User: The target is ribosome-binding factor A from Malacoplasma penetrans.

Target sequence: MKHMSNVKIERYESIIKDLISHAITTLVYDDLIKQATVHYVTLSKDKSIAKVYISCYDKTIIDKILKKINGASGFFRTILAKNLNLRKAPAIVFLNDESIDKIDEINSLLEQIKGK

Starting minibinder sequence: PSPRMMRQFERIIRKMEREAKRQGFDEDNIRYIVRWGRRIAKRPEEARLTKEDVKRINKILRQEPEFFELIKKMLKGMIEVVRAN

Computed backbone of the complex, before any changes:
Amino acid sequence: MKHMSNVKIERYESIIKDLISHAITTLVYDDLIKQATVHYVTLSKDKSIAKVYISCYDKTIIDKILKKINGASGFFRTILAKNLNLRKAPAIVFLNDESIDKIDEINSLLEQIKGK
Amino acid sequence: PSPRMMRQFERIIRKMEREAKRQGFDEDNIRYIVRWGRRIAKRPEEARLTKEDVKRINKILRQEPEFFELIKKMLKGMIEVVRAN
Repeated sequence: MKHMSNVKIERYESIIKDLISHAITTLVYDDLIKQATVHYVTLSKDKSIAKVYISCYDKTIIDKILKKINGASGFFRTILAKNLNLRKAPAIVFLNDESIDKIDEINSLLEQIKGK
Repeated sequence: PSPRMMRQFERIIRKMEREAKRQGFDEDNIRYIVRWGRRIAKRPEEARLTKEDVKRINKILRQEPEFFELIKKMLKGMIEVVRAN
């Protein structure tokens, strides 16, 4: 069962996801960064670090997007500082959401178990 | 599957379980993967991810990304069992 502190963290994670997604859509002009889709956020227990997991439609450019958007992490942190009710905004790290690729790999292994 | 194949599958699943516990993965997550592995072993010709499996495994992999390597190792072991029989 979840503790009350976990519910608070999940609420902040949802708010951060929405703020970052909105900023990418409405405030960013970079052609690479605008291709990012935010899937989920994990916030450290002490709220010092927010890991923001992203993907893009064209998988071949995800590393370029990550390099560029992490280079702009300060811009996003400023948005969090203005919109979160926290004493100090978390540091932001953008990461590749590999879960889709991992599920595809699992499906491939299951096909081999079936003998396809 | 033959009784021999079932013993081989169970050995692979238990090996994955022991390693997952040793690495400190969440017990509820481990329990789900063990049960899923046993479902596959029971009817390997029908091995698949249900919609609910995708949802739950995505959650596991987001929480504990290193668990992915153990899941793969288990499935690869199961492939070898099927190919040998």

All structures and outcomes here are computed predictions, with no binding measurements behind them. What does the binder mutation L61W do?

Expert: The variant is predicted to bind about as well as the starting design, which remains the parent. Leu61, in the binder's third helix, rests against the target's Lys102, and the larger tryptophan finds only that same partner.

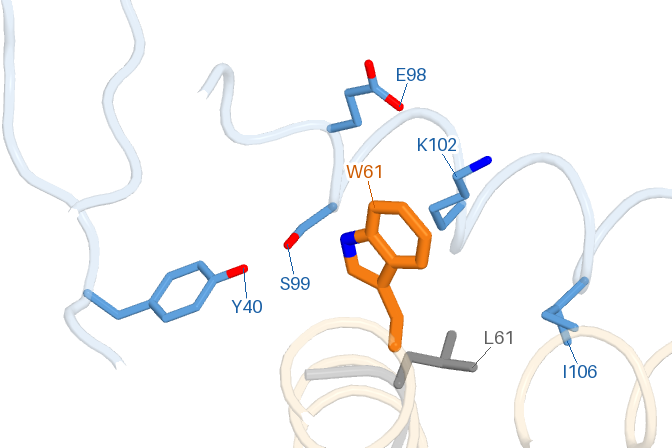
L61W near target Tyr40, Glu98, Ser99, Lys102 and Ile106, with the old side chain gray, the new one orange and target residues blue. Throughout, dashed lines are the polar contacts of just the one model drawn; the text counts only contacts that most of the models share.

User: What about L61W together with R62Y?

Expert: This pair is predicted to bind better and becomes the parent. In the third helix, Arg62 lies against target Tyr40 and forms a salt bridge with Asp97. Tyr62 instead touches the target's Tyr40, Tyr53, Asp97 and Ser99, hydrogen bonding to the last two. Trp61 now reaches target Tyr53, Glu98 and Ser99 as well as Lys102. Since L61W alone changes little, the tyrosine appears to make the difference, perhaps partly by helping its neighbor settle.

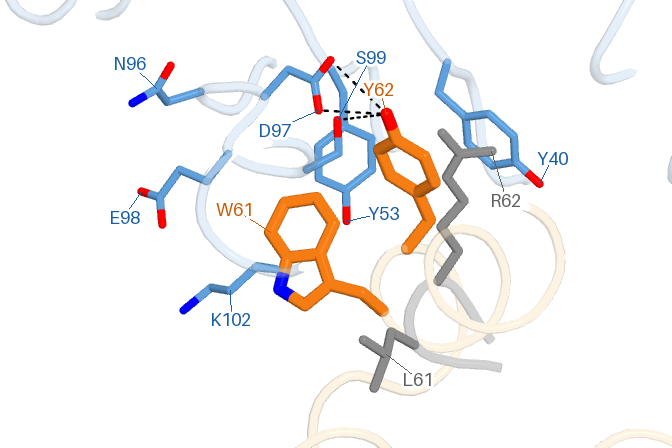
R62Y and L61W with target residues including Tyr40, Tyr53, Asp97, Ser99 and Lys102.

User: How does L49W with Y62V compare?

Expert: It is predicted to bind worse, so neither mutation is kept. Leu49, in a binder loop, touches target Ile106 and Leu110, and tryptophan adds Ile103 and a hydrogen bond to Asn107. Val62, however, only grazes target Tyr40 and loses the tyrosine's hydrogen bonds. That loss plausibly outweighs the new loop contacts, though this variant cannot separate the two mutations.

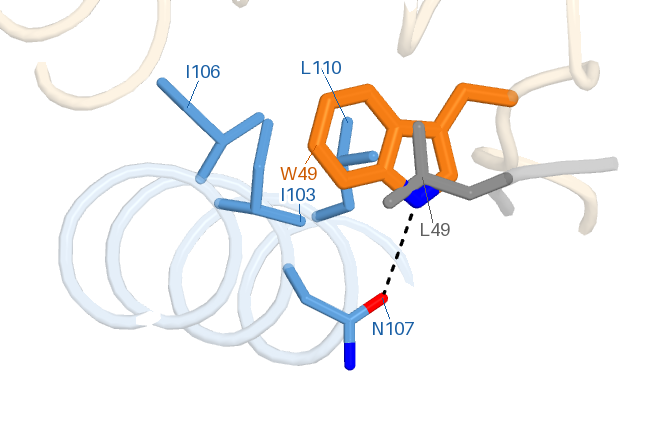
L49W with target Ile103, Ile106, Asn107 and Leu110.

User: And L49E by itself?

Expert: Predicted binding is better, and Glu49 joins Trp61 and Tyr62 in the parent. The glutamate keeps leucine's contact with target Leu110 but gives up Ile106. Elsewhere, binder Ala47 meets target Ile113, and binder Gln63 hydrogen bonds to target Tyr40. Those adjustments may help, but the contacts of Glu49 itself do not explain the gain.

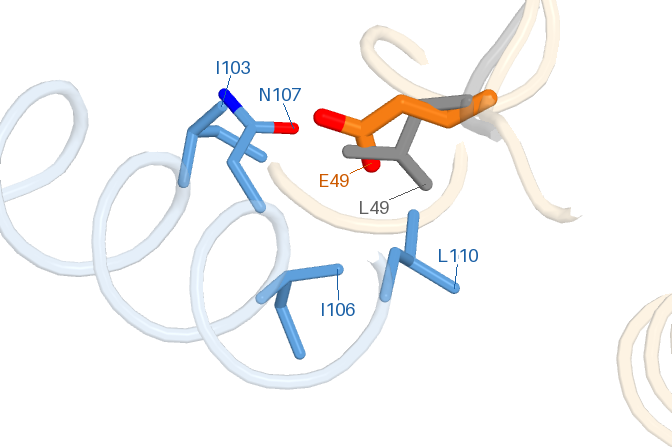
L49E beside target Ile103, Ile106, Asn107 and Leu110.

User: What happens with E49M and W61F?

Expert: The variant is predicted to bind far worse, and the parent stays. Met49 adds a contact with target Ile106, while Phe61 keeps target Glu98, Ser99 and Lys102 but loses Tyr53 and Asp97. The hydrogen bond from binder Gln63 disappears, and binder Lys72 comes close to the like charge of target Lys102. The smaller ring may cover too little surface, but either mutation could contribute.

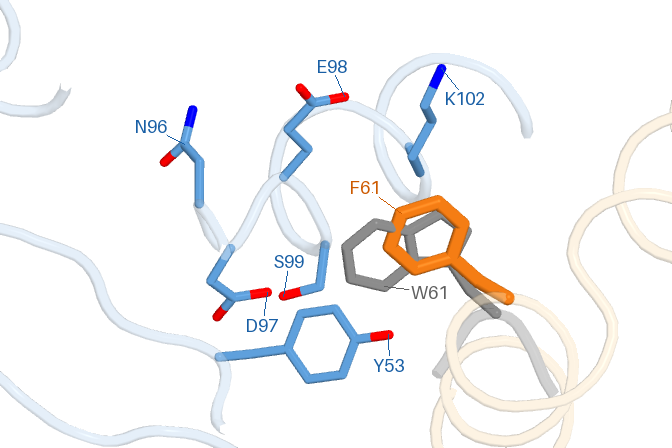
W61F with target Tyr53, Asn96, Asp97, Glu98, Ser99 and Lys102.

User: What does W61N do?

Expert: It is predicted to bind worse, so Trp61 stays. The parent's tryptophan spans target Tyr53, Asp97, Glu98, Ser99 and Lys102, whereas asparagine reaches only Lys102. Although this patch is largely polar, a broad ring seems to suit it better than a short amide, probably because polar residues also offer carbon surfaces to lean on.

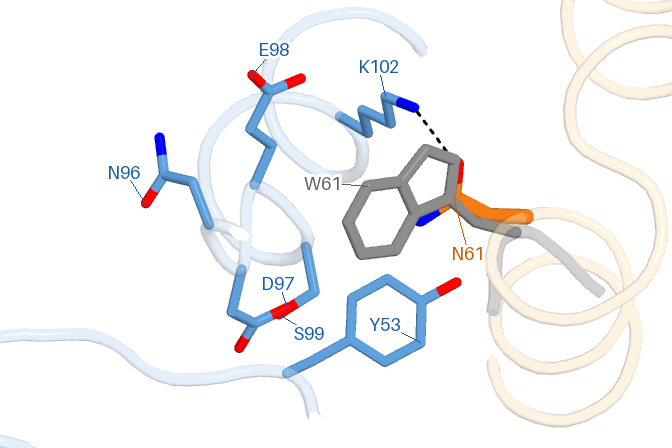
W61N with target Tyr53, Asn96, Asp97, Glu98, Ser99 and Lys102.

User: How about M78E?

Expert: Binding is predicted to be far worse, and the mutation is dropped. Like Met78 in the fourth helix, glutamate touches target Ile113, but the binder shifts position. Its Trp36 loses target Leu110, and its Ile40 and Ala47 lose target Ile113, while its Met5 and Phe9 enter the interface. A likely cause is the cost of placing a charge against a hydrophobic side chain.

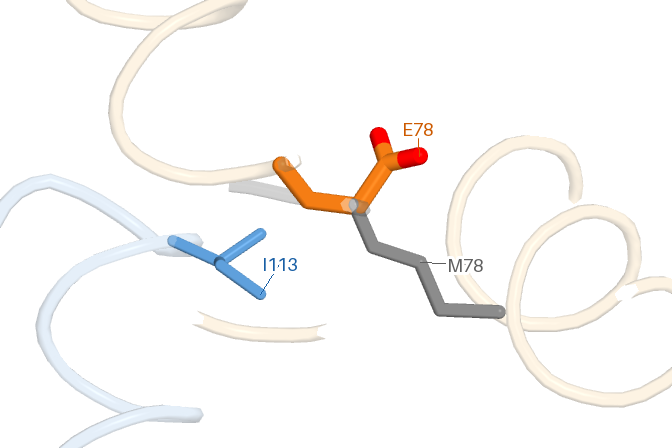
M78E next to target Ile113.

User: What comes of E45S plus W61L?

Expert: Together they are predicted to bind far worse, leaving the parent unchanged. Binder loop position 45 only brushes target Lys114, whether it holds glutamate or serine. Leu61 retains just Lys102 of the tryptophan's target partners, and binder Val54 and Ile57 both lose target Ile103. The contacts point toward W61L, though the pair does not isolate it.

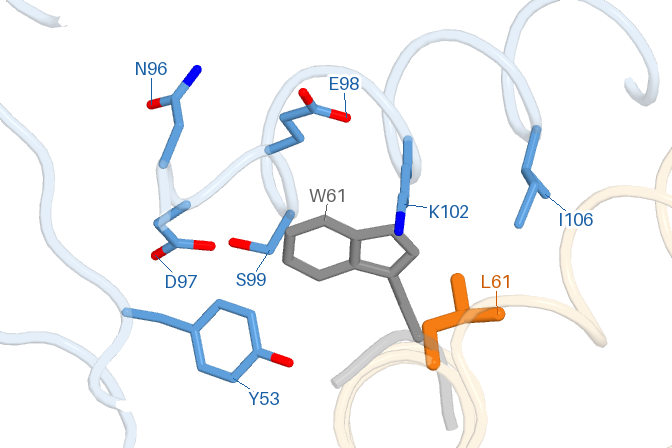
W61L among target residues including Tyr53, Glu98, Ser99, Lys102 and Ile106.

User: And N58W?

Expert: This variant is predicted to bind worse and is set aside. Asn58, in the third helix, sits against target Ile103. Tryptophan preserves that contact and adds target Ser99, including a hydrogen bond to its backbone. The contacts do not explain the decline, a reminder that added interactions need not improve a prediction.

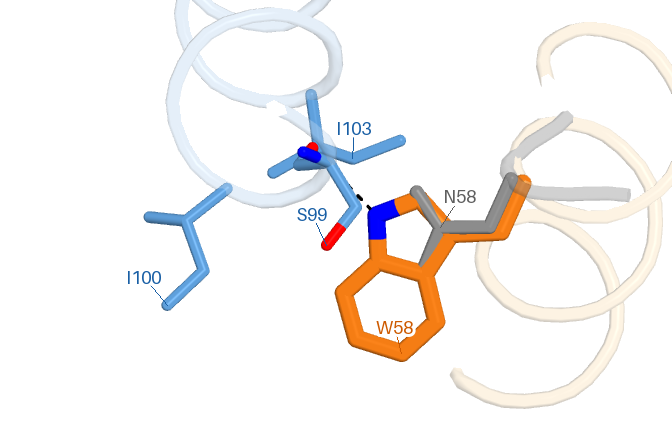
N58W with target Ser99, Ile100 and Ile103.

User: What about Y62R, which restores the starting residue?

Expert: The reversion is predicted to bind far worse, so Tyr62 stays. Arginine keeps target Tyr40 but loses the packing and hydrogen bonds with Tyr53, Asp97 and Ser99, and its original salt bridge does not return. Binder Trp61 also loses target Tyr53, and binder Gln63 its hydrogen bond. This supports the idea that the tyrosine both grips the target and positions its neighbors.

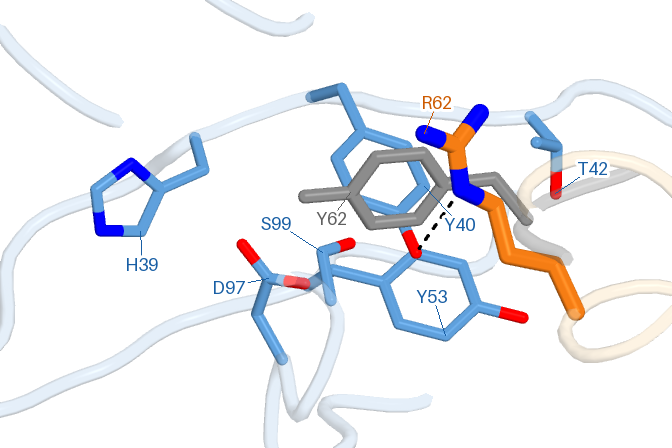
Y62R with target His39, Tyr40, Thr42, Tyr53, Asp97 and Ser99.

User: How does M78V fare?

Expert: Predicted binding is essentially unchanged, and the parent keeps Met78. Valine touches target Ile113 just as methionine does. Set beside M78E, this suggests that nonpolar character matters more here than side chain length.

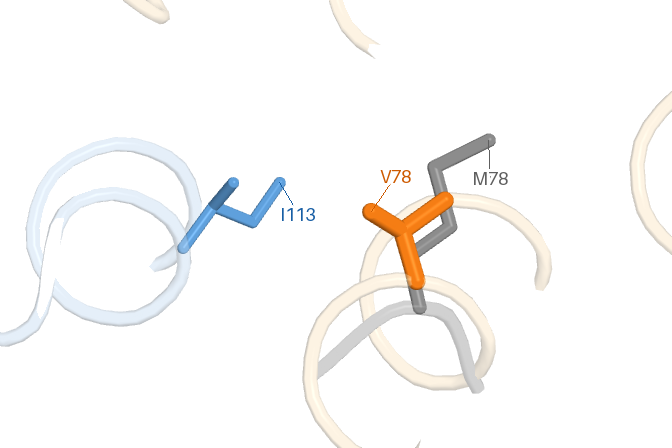
M78V next to target Ile113.

User: What does F68Y do?

Expert: It is predicted to bind about as well as the parent and is not adopted. Phe68, in the fourth helix, lies against target Lys102 and Ile106. Tyrosine keeps both and adds hydrogen bonds to the target's Glu105 and Lys102 backbone. These may merely repay the cost of taking the hydroxyl out of water.

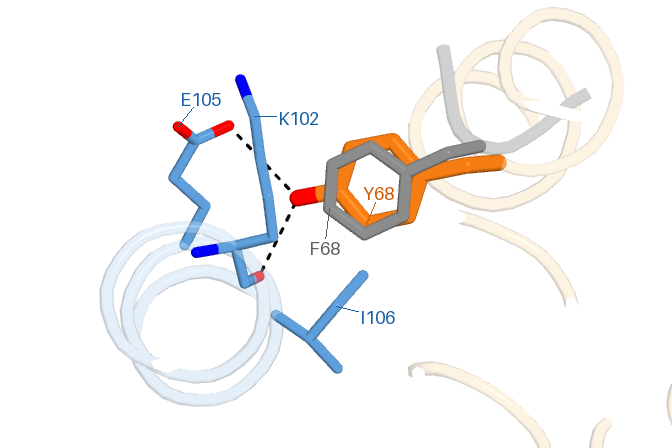
F68Y with target Lys102, Glu105 and Ile106.

User: And V54S?

Expert: The prediction is for worse binding, so Val54 remains. This third-helix valine nestles against target Ile103, while serine makes no lasting contact. Binder Ile57 also loses target Ile103 and Ile106, and binder Trp36 loses Ile106. The valine seems to support a hydrophobic cluster that a small polar residue cannot hold together.

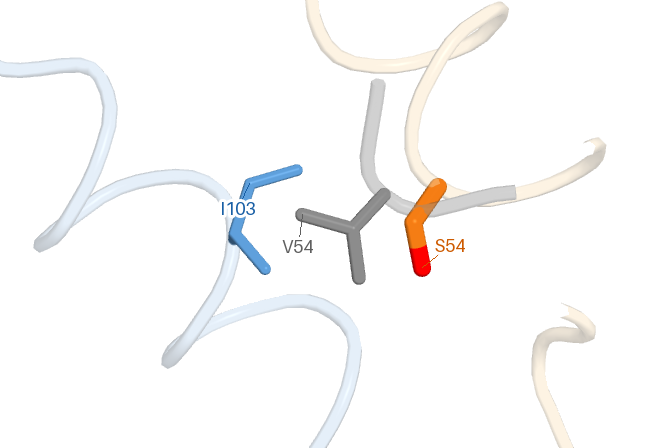
V54S next to target Ile103.

User: What happens with W61L alone?

Expert: It is predicted to bind far worse and is not kept. Leucine again reaches only target Lys102, binder Ile57 parts from target Ile103 and Ile106, and binder Gln63 loses its bond to target Tyr40. W61L is thus enough to produce a large predicted drop without E45S.

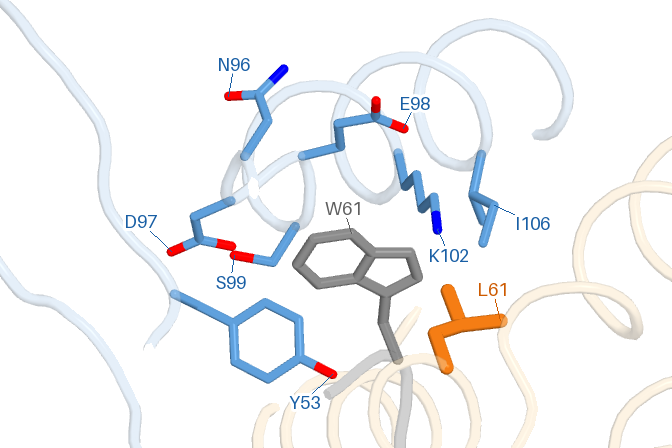
W61L with target residues including Tyr53, Asp97, Ser99, Lys102 and Ile106.

User: How about N58K?

Expert: This variant is predicted to bind better, and Lys58 is carried into the parent. Lysine keeps asparagine's contact with target Ile103 and extends to Ser99. Tryptophan reaches the same residues with the opposite outcome, so reach alone is no explanation. A slim, flexible chain may fit more easily, or the positive charge may suit the acidic residues near target Ser99, though no salt bridge appears.

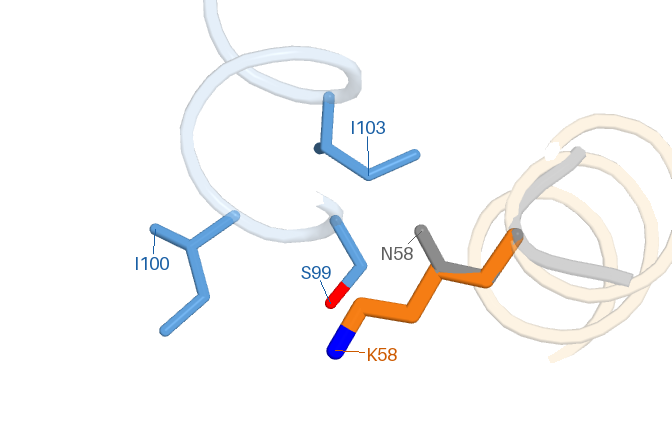
N58K with target Ser99, Ile100 and Ile103.

User: What does D28E change?

Expert: Predicted binding stays about level, and the parent keeps Asp28. Neither residue at this second-helix position makes a steady contact with the target, so lengthening the side chain while preserving its charge presumably goes unnoticed at the interface.

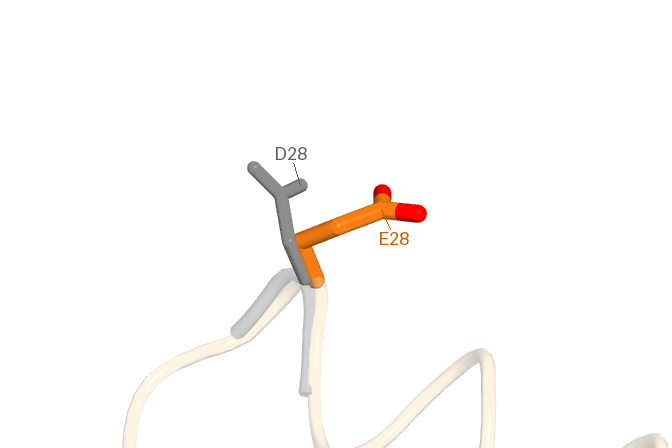
D28E, with no target residue close enough to be drawn.

User: What does W61L do now that Lys58 is present?

Expert: Once more it is predicted to bind far worse, and Trp61 is retained. Leucine touches target Ser99 and Lys102 but loses Tyr53 and Glu98. Binder Lys58 slips away from target Ser99, and binder Lys72 approaches the similarly charged target Lys102. Lys58 apparently cannot make up for the missing ring.

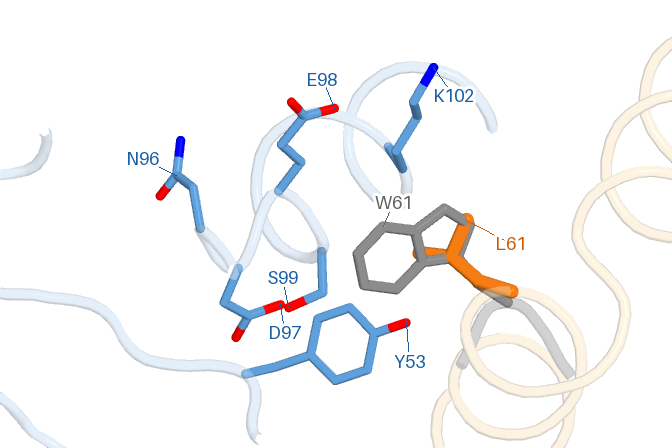
W61L with target Tyr53, Asn96, Asp97, Glu98, Ser99 and Lys102.

User: And E49M on its own?

Expert: It is predicted to bind much like the parent, so Glu49 stays. Methionine adds target Ile103 and Ile106 to the existing Leu110 contact, while binder Ile57 loses Ile106, perhaps an even trade. This suggests that W61F drives the earlier drop with E49M and W61F, although the parent now differs at position 58.

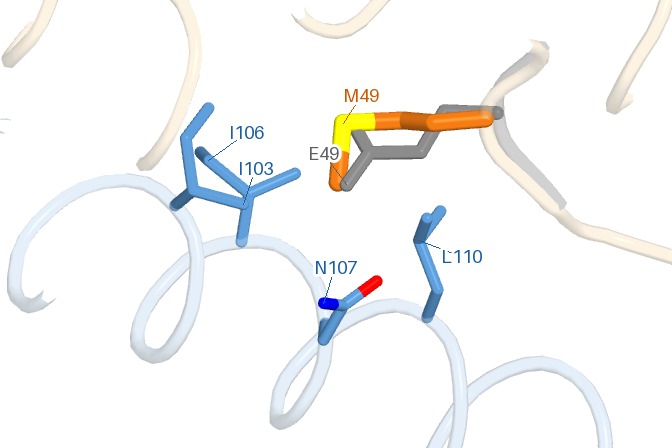
E49M with target Ile103, Ile106, Asn107 and Leu110.

User: Which design comes out best overall?

Expert: The one carrying L49E, N58K, L61W and R62Y. It is predicted to bind far better than the starting design, and its interface is modelled with confidence.

Final sequence: PSPRMMRQFERIIRKMEREAKRQGFDEDNIRYIVRWGRRIAKRPEEARETKEDVKRIKKIWYQEPEFFELIKKMLKGMIEVVRAN

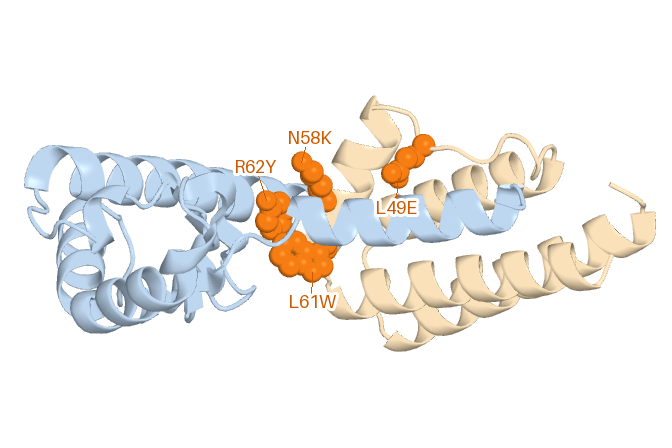
The whole final complex, with the target pale blue, the binder pale orange and side chains that differ from the start as orange spheres.

User: What does this target want from a binder?

Expert: The predictions favor two adjacent aromatics on the third helix. Trp61 spreads across target Tyr53, Glu98, Ser99 and Lys102, while Tyr62 meets target Tyr40 and Tyr53 and hydrogen bonds to Asp97 and Ser99. Nearby, lysine is the favored residue among those tried at binder position 58.

They also favor a nonpolar face against the target helix bearing Ile103, Ile106, Leu109, Leu110 and Ile113. The binder supplies Val54, methionine or valine at 78, and phenylalanine or tyrosine at 68. Its Trp36, Ile40, Ile57, Leu75 and Ile79 line that face too, though no variant tests them. Also untested are the salt bridges from binder Asp26, Lys59 and Lys72 to target Lys2, Glu10 and Glu105, respectively. At binder position 49, glutamate is preferred to leucine, and methionine does about as well as glutamate.

In the binder, the predictions argue against smaller residues at 61 once Tyr62 is present, arginine at 62, glutamate at 78, serine at 54 and tryptophan at 58. Extra contacts or hydrogen bonds alone do not reliably improve predicted binding, and the favored designs keep both the aromatic pair and the hydrophobic face intact.